# Side-chain swaps in a nanobody against a GDSL-type esterase/lipase

The target is a GDSL-type esterase/lipase family protein from Actinomycetes.

Target sequence: RYGNSFDKTIRTKTYPAIVKSLRAVHKKAPHARVAILTYPWILPKKTGCFPSMPVAKGDVPYLRNEQATLNSAVVRAAKKTHSVAVNLNGVSNGHDACKKAGVRWIEPVIGGSNPVIVHPNPLGERRMAKQAEKVLHLH

Starting nanobody, numbered sequentially along the chain: EVQLVESGGGQVETGGSLRLSCQASGSISDFNFVAWFRQRPGKEREFVATIRIPGGRTTYGSSVKGRFTISRDNAKSTVYLQMNSLKPEDTAVYYCYAFRLFLNSWGQGTQVTVSS

Backbone model:
Amino acid sequence: RYGNSFDKTIRTKTYPAIVKSLRAVHKKAPHARVAILTYPWILPKKTGCFPSMPVAKGDVPYLRNEQATLNSAVVRAAKKTHSVAVNLNGVSNGHDACKKAGVRWIEPVIGGSNPVIVHPNPLGERRMAKQAEKVLHLH
Amino acid sequence: EVQLVESGGGQVETGGSLRLSCQASGSISDFNFVAWFRQRPGKEREFVATIRIPGGRTTYGSSVKGRFTISRDNAKSTVYLQMNSLKPEDTAVYYCYAFRLFLNSWGQGTQVTVSS
Repeated sequence: RYGNSFDKTIRTKTYPAIVKSLRAVHKKAPHARVAILTYPWILPKKTGCFPSMPVAKGDVPYLRNEQATLNSAVVRAAKKTHSVAVNLNGVSNGHDACKKAGVRWIEPVIGGSNPVIVHPNPLGERRMAKQAEKVLHLH
Repeated sequence: EVQLVESGGGQVETGGSLRLSCQASGSISDFNFVAWFRQRPGKEREFVATIRIPGGRTTYGSSVKGRFTISRDNAKSTVYLQMNSLKPEDTAVYYCYAFRLFLNSWGQGTQVTVSS
């Protein structure tokens, strides 16, 4: 029941806004490399972890696909604006909020190790930074 | 950036009732779900109830099922928790939480105290 409304919002509002923002950064800093990161996977592909992530069983694959749609829009906007996409889809797979402490990059709503819920934990931040360094060829 | 404001907490006798409200600064139709959590004295935050915004399907924690009812009013951008047959064990700070990918927010909490 979600999909059509969310997909339309991404197409008509979010994607154009990302393009506009990236173009504005390029205009302000025409000689800089501009990069944009996707977000690490918040949910697994299929089986969630109710109530730590209080997402209904049937919604887990749906919300996973919503994130895939948003991440694709980020990557496409980066390409359109000659910006660098730091795509976290591959490296963050298996590190969603439903994984154990020491494995997850994203903290669950409850039962986590870090009070900043549904955001990257220190491990996630380090891994995201590592991927950005790799993509941008930094030391 | 959505702000959530809880209200309706207070002190009530065992067996009494309270109705909590969670008002969002934007439309709640943008969220996947809205949920209530609570934190009892000396305990970790625990799940109470959730309402799936599309379709309105509700789910309850086992300790409150049959006594608490979560509902919503999309026109007022508000989610409610009707708490009946209250027990001293229900004494806690109750938090509202709203979730959409990349848009999640807690309210400030509202205290519920159930006296013997």

All structures and binding effects here are computed predictions, with no experimental measurement behind them.

1. The first mutant is T50L/F102W, with the starting nanobody as the reference. T50 in CDR2 touches target F50, and F102 in CDR3 lies among target Y39, I42, Q67 and L70. The prediction flags a possible loss of affinity. L50 meets target P54 instead, while W102 keeps only Y39 and L70. The larger side chains may fit less well, but their effects cannot be separated, and neither is kept.

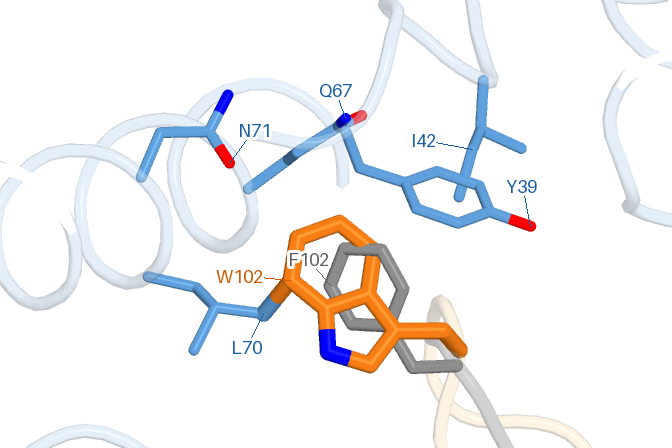
F102W beside target Y39, I42, Q67 and L70, with the old side chain gray, the new one orange and target residues blue. Here and below, any dashes link polar atoms that lie close in one sampled model; the text goes by what most predictions agree on, which may be fewer bonds.

2. R52M/P54I alters CDR2, where R52 forms a salt bridge with target D59 and the binder's P54 touches target Y2. The pair seems to help predicted binding. M52 lies along target D59, Y62 and L63, and I54 stays against Y2. Binder R57 now reaches D59, and T50 hydrogen-bonds to the backbone of target P54. Methionine plausibly suits the nonpolar neighbours while another arginine serves the charge, though neither swap is tested alone. This mutant becomes the reference.

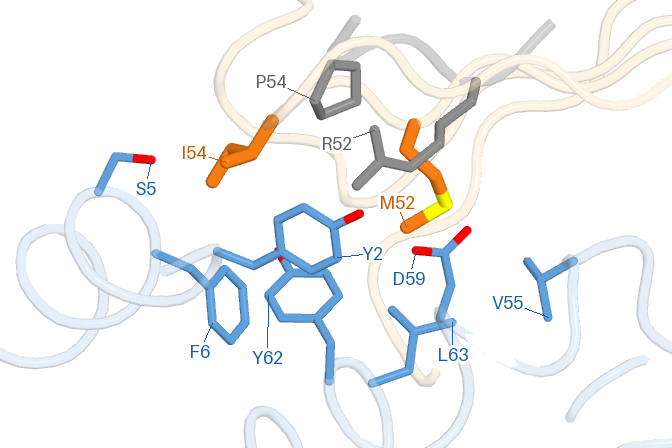
R52M/P54I with target Y2, D59, Y62 and L63.

3. R57K changes the CDR2 arginine that forms a salt bridge with target D59 in the reference. The resulting binder is predicted to be looser. K57 leaves D59 for target F50, and the pose shifts, separating binder F33 from target L63 and binder F37 from target P54 and I110. Positive charge alone appears insufficient, perhaps because lysine lacks arginine's reach and broad hydrogen-bonding group. R57 stays.

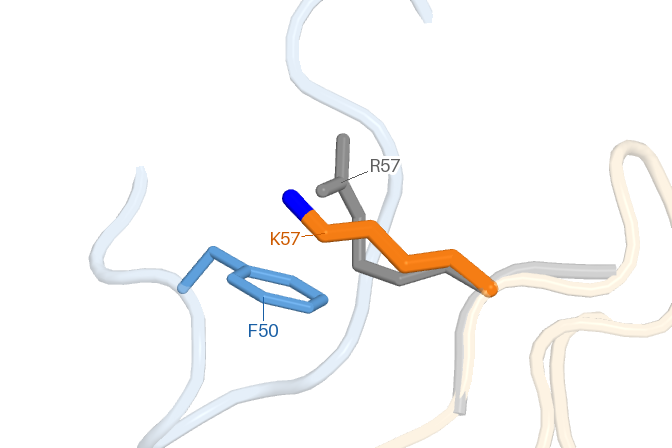
R57K near target F50, with the old binder laid onto the new pose.

4. Y97G/F99W/L101Y reworks CDR3. Y97 rests on target V109 and I117, F99 on I42 and V118, and L101 on F6, Q67 and L70. With these swaps, the binder is expected to hold the target far more loosely. G97 makes no lasting contact, W99 keeps the old partners, and Y101 hydrogen-bonds to target E66 but leaves L70. Uncovering the nonpolar patch beneath Y97 is a likely cost, although all three swaps may contribute. None is retained.

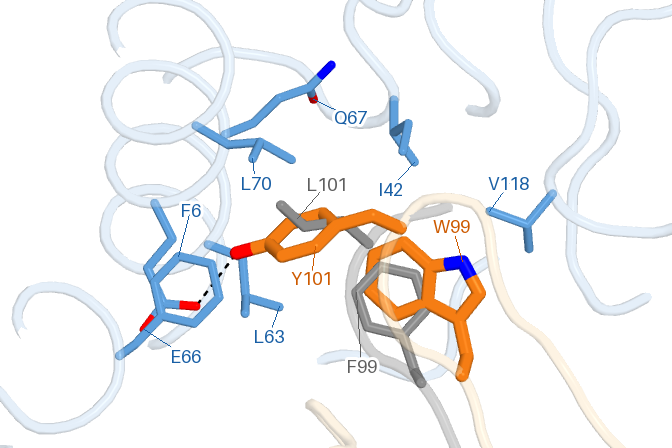
L101Y and F99W among target F6, I42, E66, Q67, L70 and V118.

5. R57W/F102L replaces the partner of target D59 along with F102, which touches target Y39 and L70 and hydrogen-bonds through its backbone to H119. Predicted binding is probably far weaker than in the reference. W57 has no stable partner, L102 keeps Y39 and L70 but loses the hydrogen bond, and binder M52 leaves target Y62 and L63. New polar links from binder N32 and R100 to target E66 apparently cannot offset losses in both loops. The reference stands.

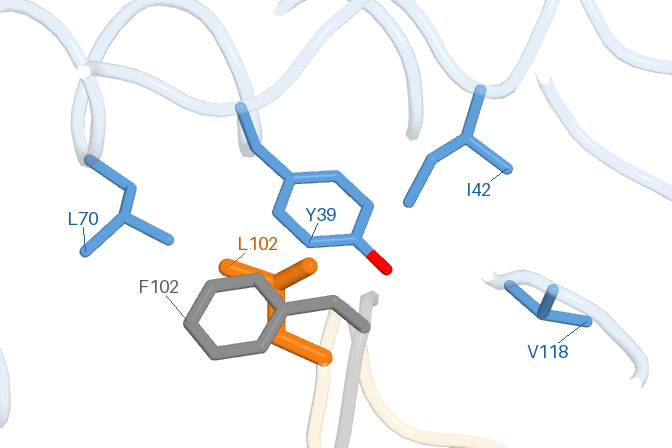
F102L beside target Y39, I42, L70 and V118.

6. In F33L/T50I, the original F33 of CDR1 spans target P54, V55 and L63, while T50 hydrogen-bonds to the backbone of target P54. The model flags a large loss of affinity. The pose shifts, L33 retains only target P54, and I50 touches target P54 and V109. Isoleucine has no hydroxyl for the hydrogen bond, and its extra bulk may displace the binder. Both swaps are dropped.

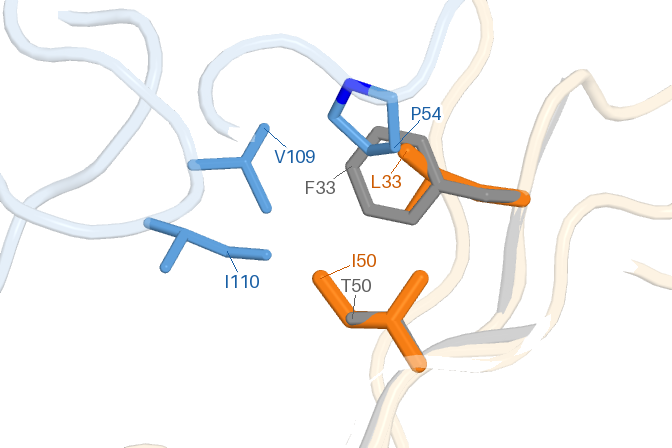
F33L/T50I near target P54, V109 and I110, with the old binder laid onto the new pose.

7. R57V puts a short, branched side chain in place of the arginine paired with target D59. The swap appears to hurt modelled binding. V57 touches target F50, and the pose shifts with the same contact changes seen for lysine. That two such different residues behave alike suggests that the missing arginine is what matters. R57 is again retained.

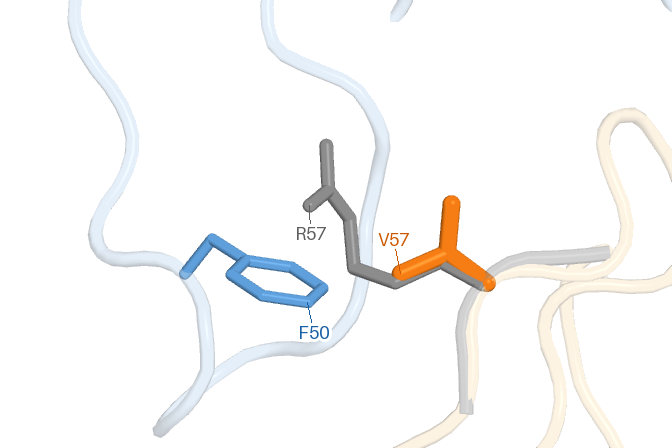
R57V near target F50, with the old binder laid onto the new pose.

8. F33L/T50A/F102W revisits F33 on target P54, V55 and L63, T50 at the target P54 backbone, and F102 by target Y39, L70 and H119. The mutant is predicted to bind about as tightly as the reference. L33 keeps target P54 and V55, A50 only grazes P54, and W102 adds I42 but loses the H119 bond. Binder N32 gains a hydrogen bond to target E66. Since L33 and the loss of the T50 hydroxyl are tolerated here, isoleucine's bulk becomes the likelier problem in mutant 6, although W102 could be compensating. The reference is unchanged.

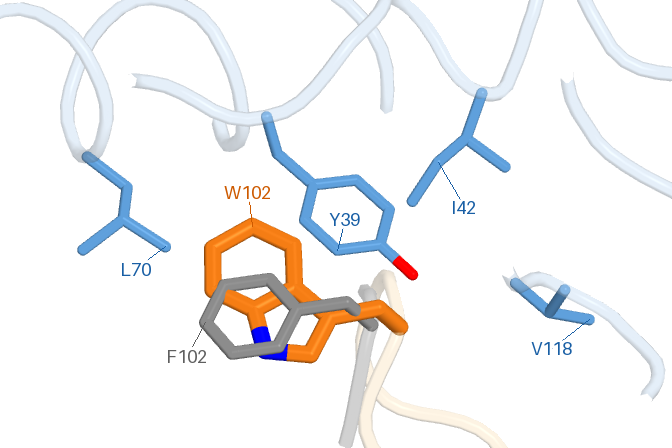
F102W with target Y39, I42, L70 and V118.

9. F33Y/Y97V/F99I changes three aromatic residues: F33 on target P54, V55 and L63, Y97 on V109 and I117, and F99 on I42 and V118. Once these swaps are made, computed binding is looser. Y33 preserves its contacts, but V97 makes no steady contact and I99 touches V109 instead of its former partners. Framework W106 also leaves target V109. As in mutant 4, a small residue at 97 seems unable to cover this patch, though it is not isolated. The swaps are discarded.

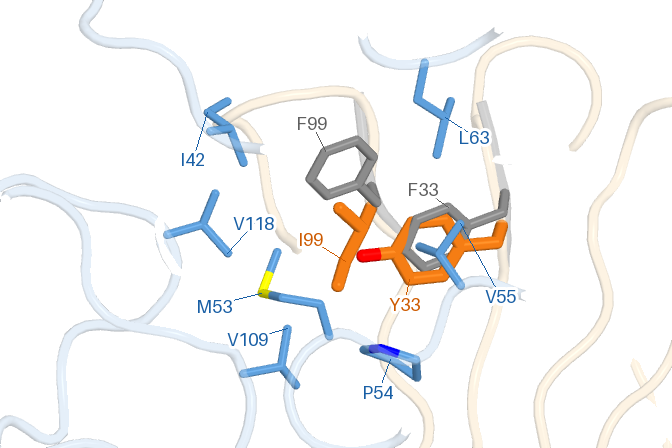
F33Y and F99I with target I42, P54, V55, L63, V109 and V118.

10. G55S/R57S/L101V combines swaps at G55, which has no regular target partner, R57, which pairs with target D59, and L101, which touches target F6, Q67 and L70. The prediction points to a possible loss of affinity. S55 reaches target Y2, S57 merely brushes D59, and V101 trades F6 for I42. Losing the salt bridge fits the other results at 57, but the shorter valine may also cost something. Nothing is carried forward.

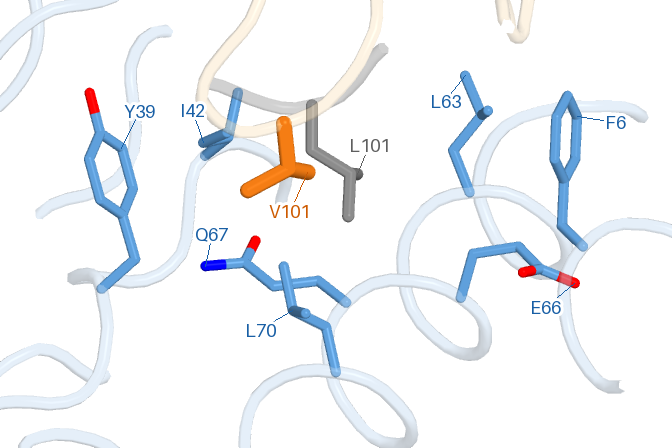
L101V among target F6, I42, Q67 and L70.

11. N32L changes a CDR1 asparagine whose only steady partner is target L63. The swap seems to improve predicted binding. L32 nestles among target F6, Y62, L63 and E66, and binder D30 gains a hydrogen bond to target T9. This largely nonpolar site probably suits leucine, which can be buried without stranding a polar amide. The gain belongs to this single swap, and the mutant becomes the reference.

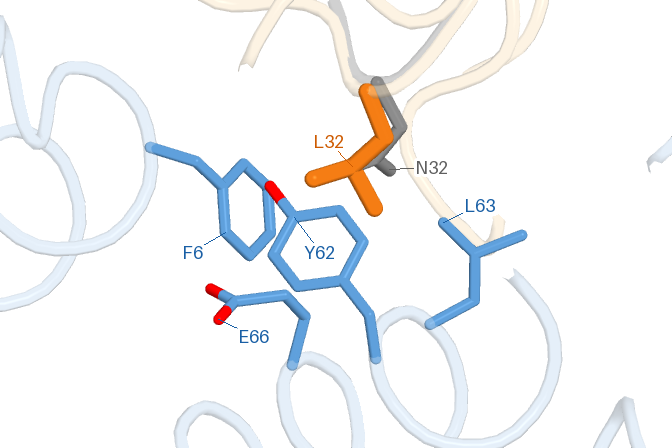
N32L with target F6, Y62, L63 and E66.

12. G55N adds a side chain at a CDR2 position with no lasting target contact. The resulting binder is modelled to be about as tight as the reference. N55 only skims target Y2 and D59, which suggests that it sits at the rim of the interface with little to gain or disturb. The swap is not adopted here.

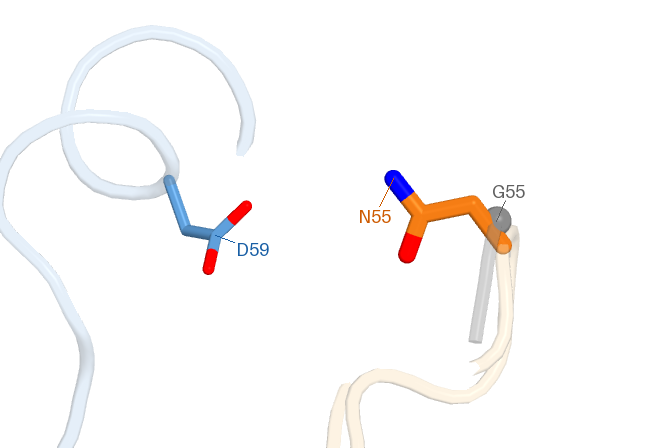
G55N near target D59.

13. I28L exchanges one leucine isomer for another at a CDR1 position that makes no steady contact with the target. After the swap, the binder is expected to bind much as before. L28 likewise finds no partner, so the change in branching probably goes unnoticed by the target. I28 stays.

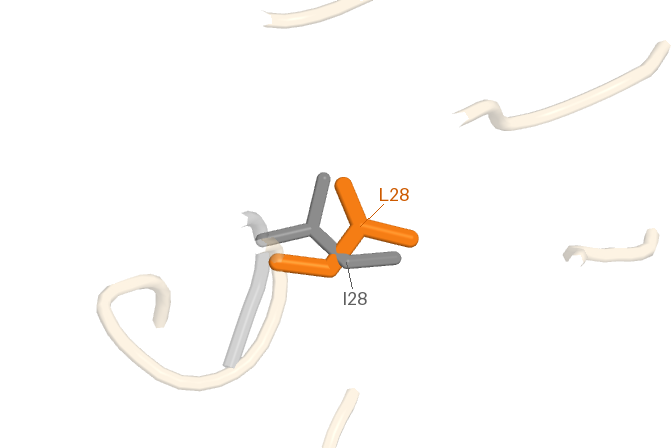
I28L, with no target residue close enough to be drawn.

14. S29K/F31P/G55N alters CDR1 and CDR2. S29 hydrogen-bonds through its backbone to target S5, while F31 and G55 have no steady partners. This mutant is probably tighter than the reference, by prediction. P31 rests against target Y2, K29 grazes R1 and Y2, and N55 makes no regular contact. Binder D30 gives up target T9 to touch Y2 and hydrogen-bond to the backbone of G3 and N4, while binder L32 leaves target Y62. Proline may shape CDR1 to fit the target's N-terminal segment. G55N alone appeared neutral, which points toward the CDR1 pair without separating them. All three swaps enter the reference.

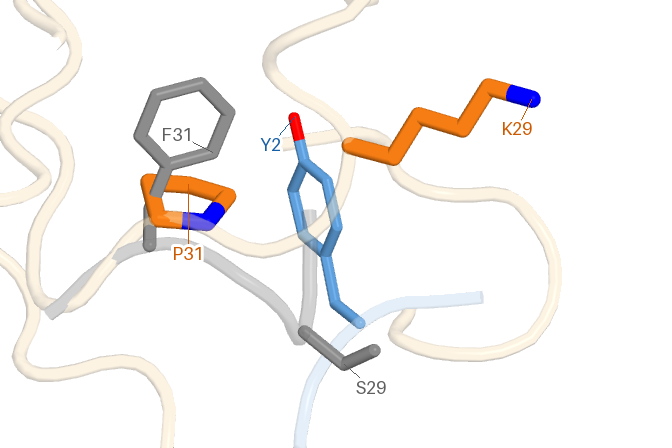
S29K and F31P beside target Y2, with the old binder laid onto the new pose.

15. F102L now appears alone, replacing a residue that touches target Y39, I42 and L70 and makes a backbone hydrogen bond to H119. The calculation flags a possible loss of affinity. L102 keeps only Y39, suggesting that this site is better filled by an aromatic ring. Binder D30 also loses its hold on target Y2, G3 and N4, a distant effect that the local contacts do not explain. F102 is kept.

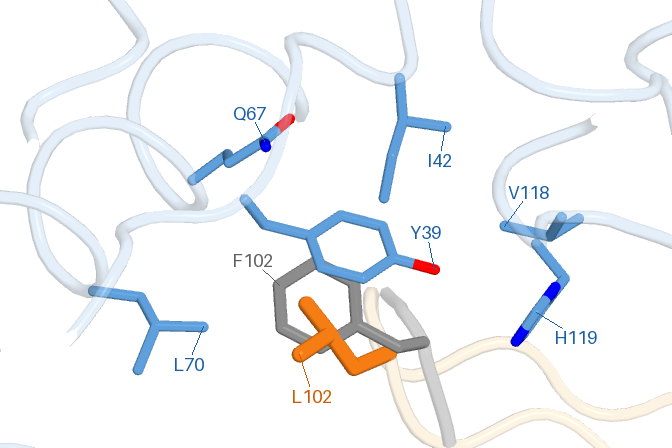
F102L with target Y39, I42, L70 and H119.

16. P31I/F33M/I53L changes P31 and I53, both against target Y2, and F33, which spans target P54, V55 and L63. The combination seems to weaken predicted binding. I31 and L53 still touch Y2, but M33 loses L63, and binder D30 parts from target Y2, G3 and N4 while meeting F6. This fits the idea that proline positions CDR1, although the other swaps may share the cost. None is carried forward.

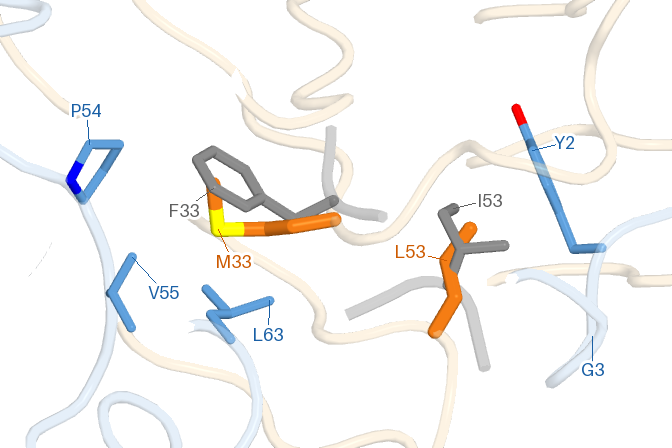
F33M and I53L with target Y2, P54, V55 and L63.

The best design overall is mutant 14, which carries S29K/F31P/N32L/R52M/P54I/G55N. It is predicted to bind far better than the starting nanobody, and its interface is modelled with confidence.

Final sequence: EVQLVESGGGQVETGGSLRLSCQASGSIKDPLFVAWFRQRPGKEREFVATIMIINGRTTYGSSVKGRFTISRDNAKSTVYLQMNSLKPEDTAVYYCYAFRLFLNSWGQGTQVTVSS

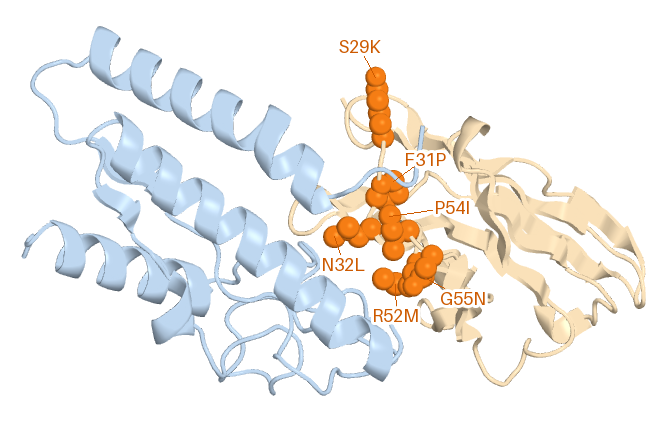
The final complex, with the target pale blue, the binder pale orange and side chains that differ from the start shown as orange spheres.

For this target, the predictions favor broad nonpolar coverage held in place by a few polar anchors. Around target F6, Y62 and L63, they favor leucine at binder position 32 and, with isoleucine at 54, methionine at 52. Target D59 calls for arginine at 57, and even lysine appears a poor substitute. At the target's N-terminus, the favored CDR1 places P31 against Y2 and lets D30 hydrogen-bond to G3 and N4, supported by framework N74 and S77.

In CDR3, the predictions favor keeping an aromatic ring at 102 for target Y39, I42 and L70. With less direct evidence, they also favor Y97 over target V109 and I117, F99 on I42 and V118, and L101 by F6, Q67 and L70. Binder F33 and framework F37, F47 and W106 complete the nonpolar face, while positions 28 and 55 tolerate the single swaps tried. The changes to avoid are replacing R57, putting leucine at 102 and, judging from combined swaps, shrinking Y97, crowding position 50 or loosening the hold of D30 on the target backbone.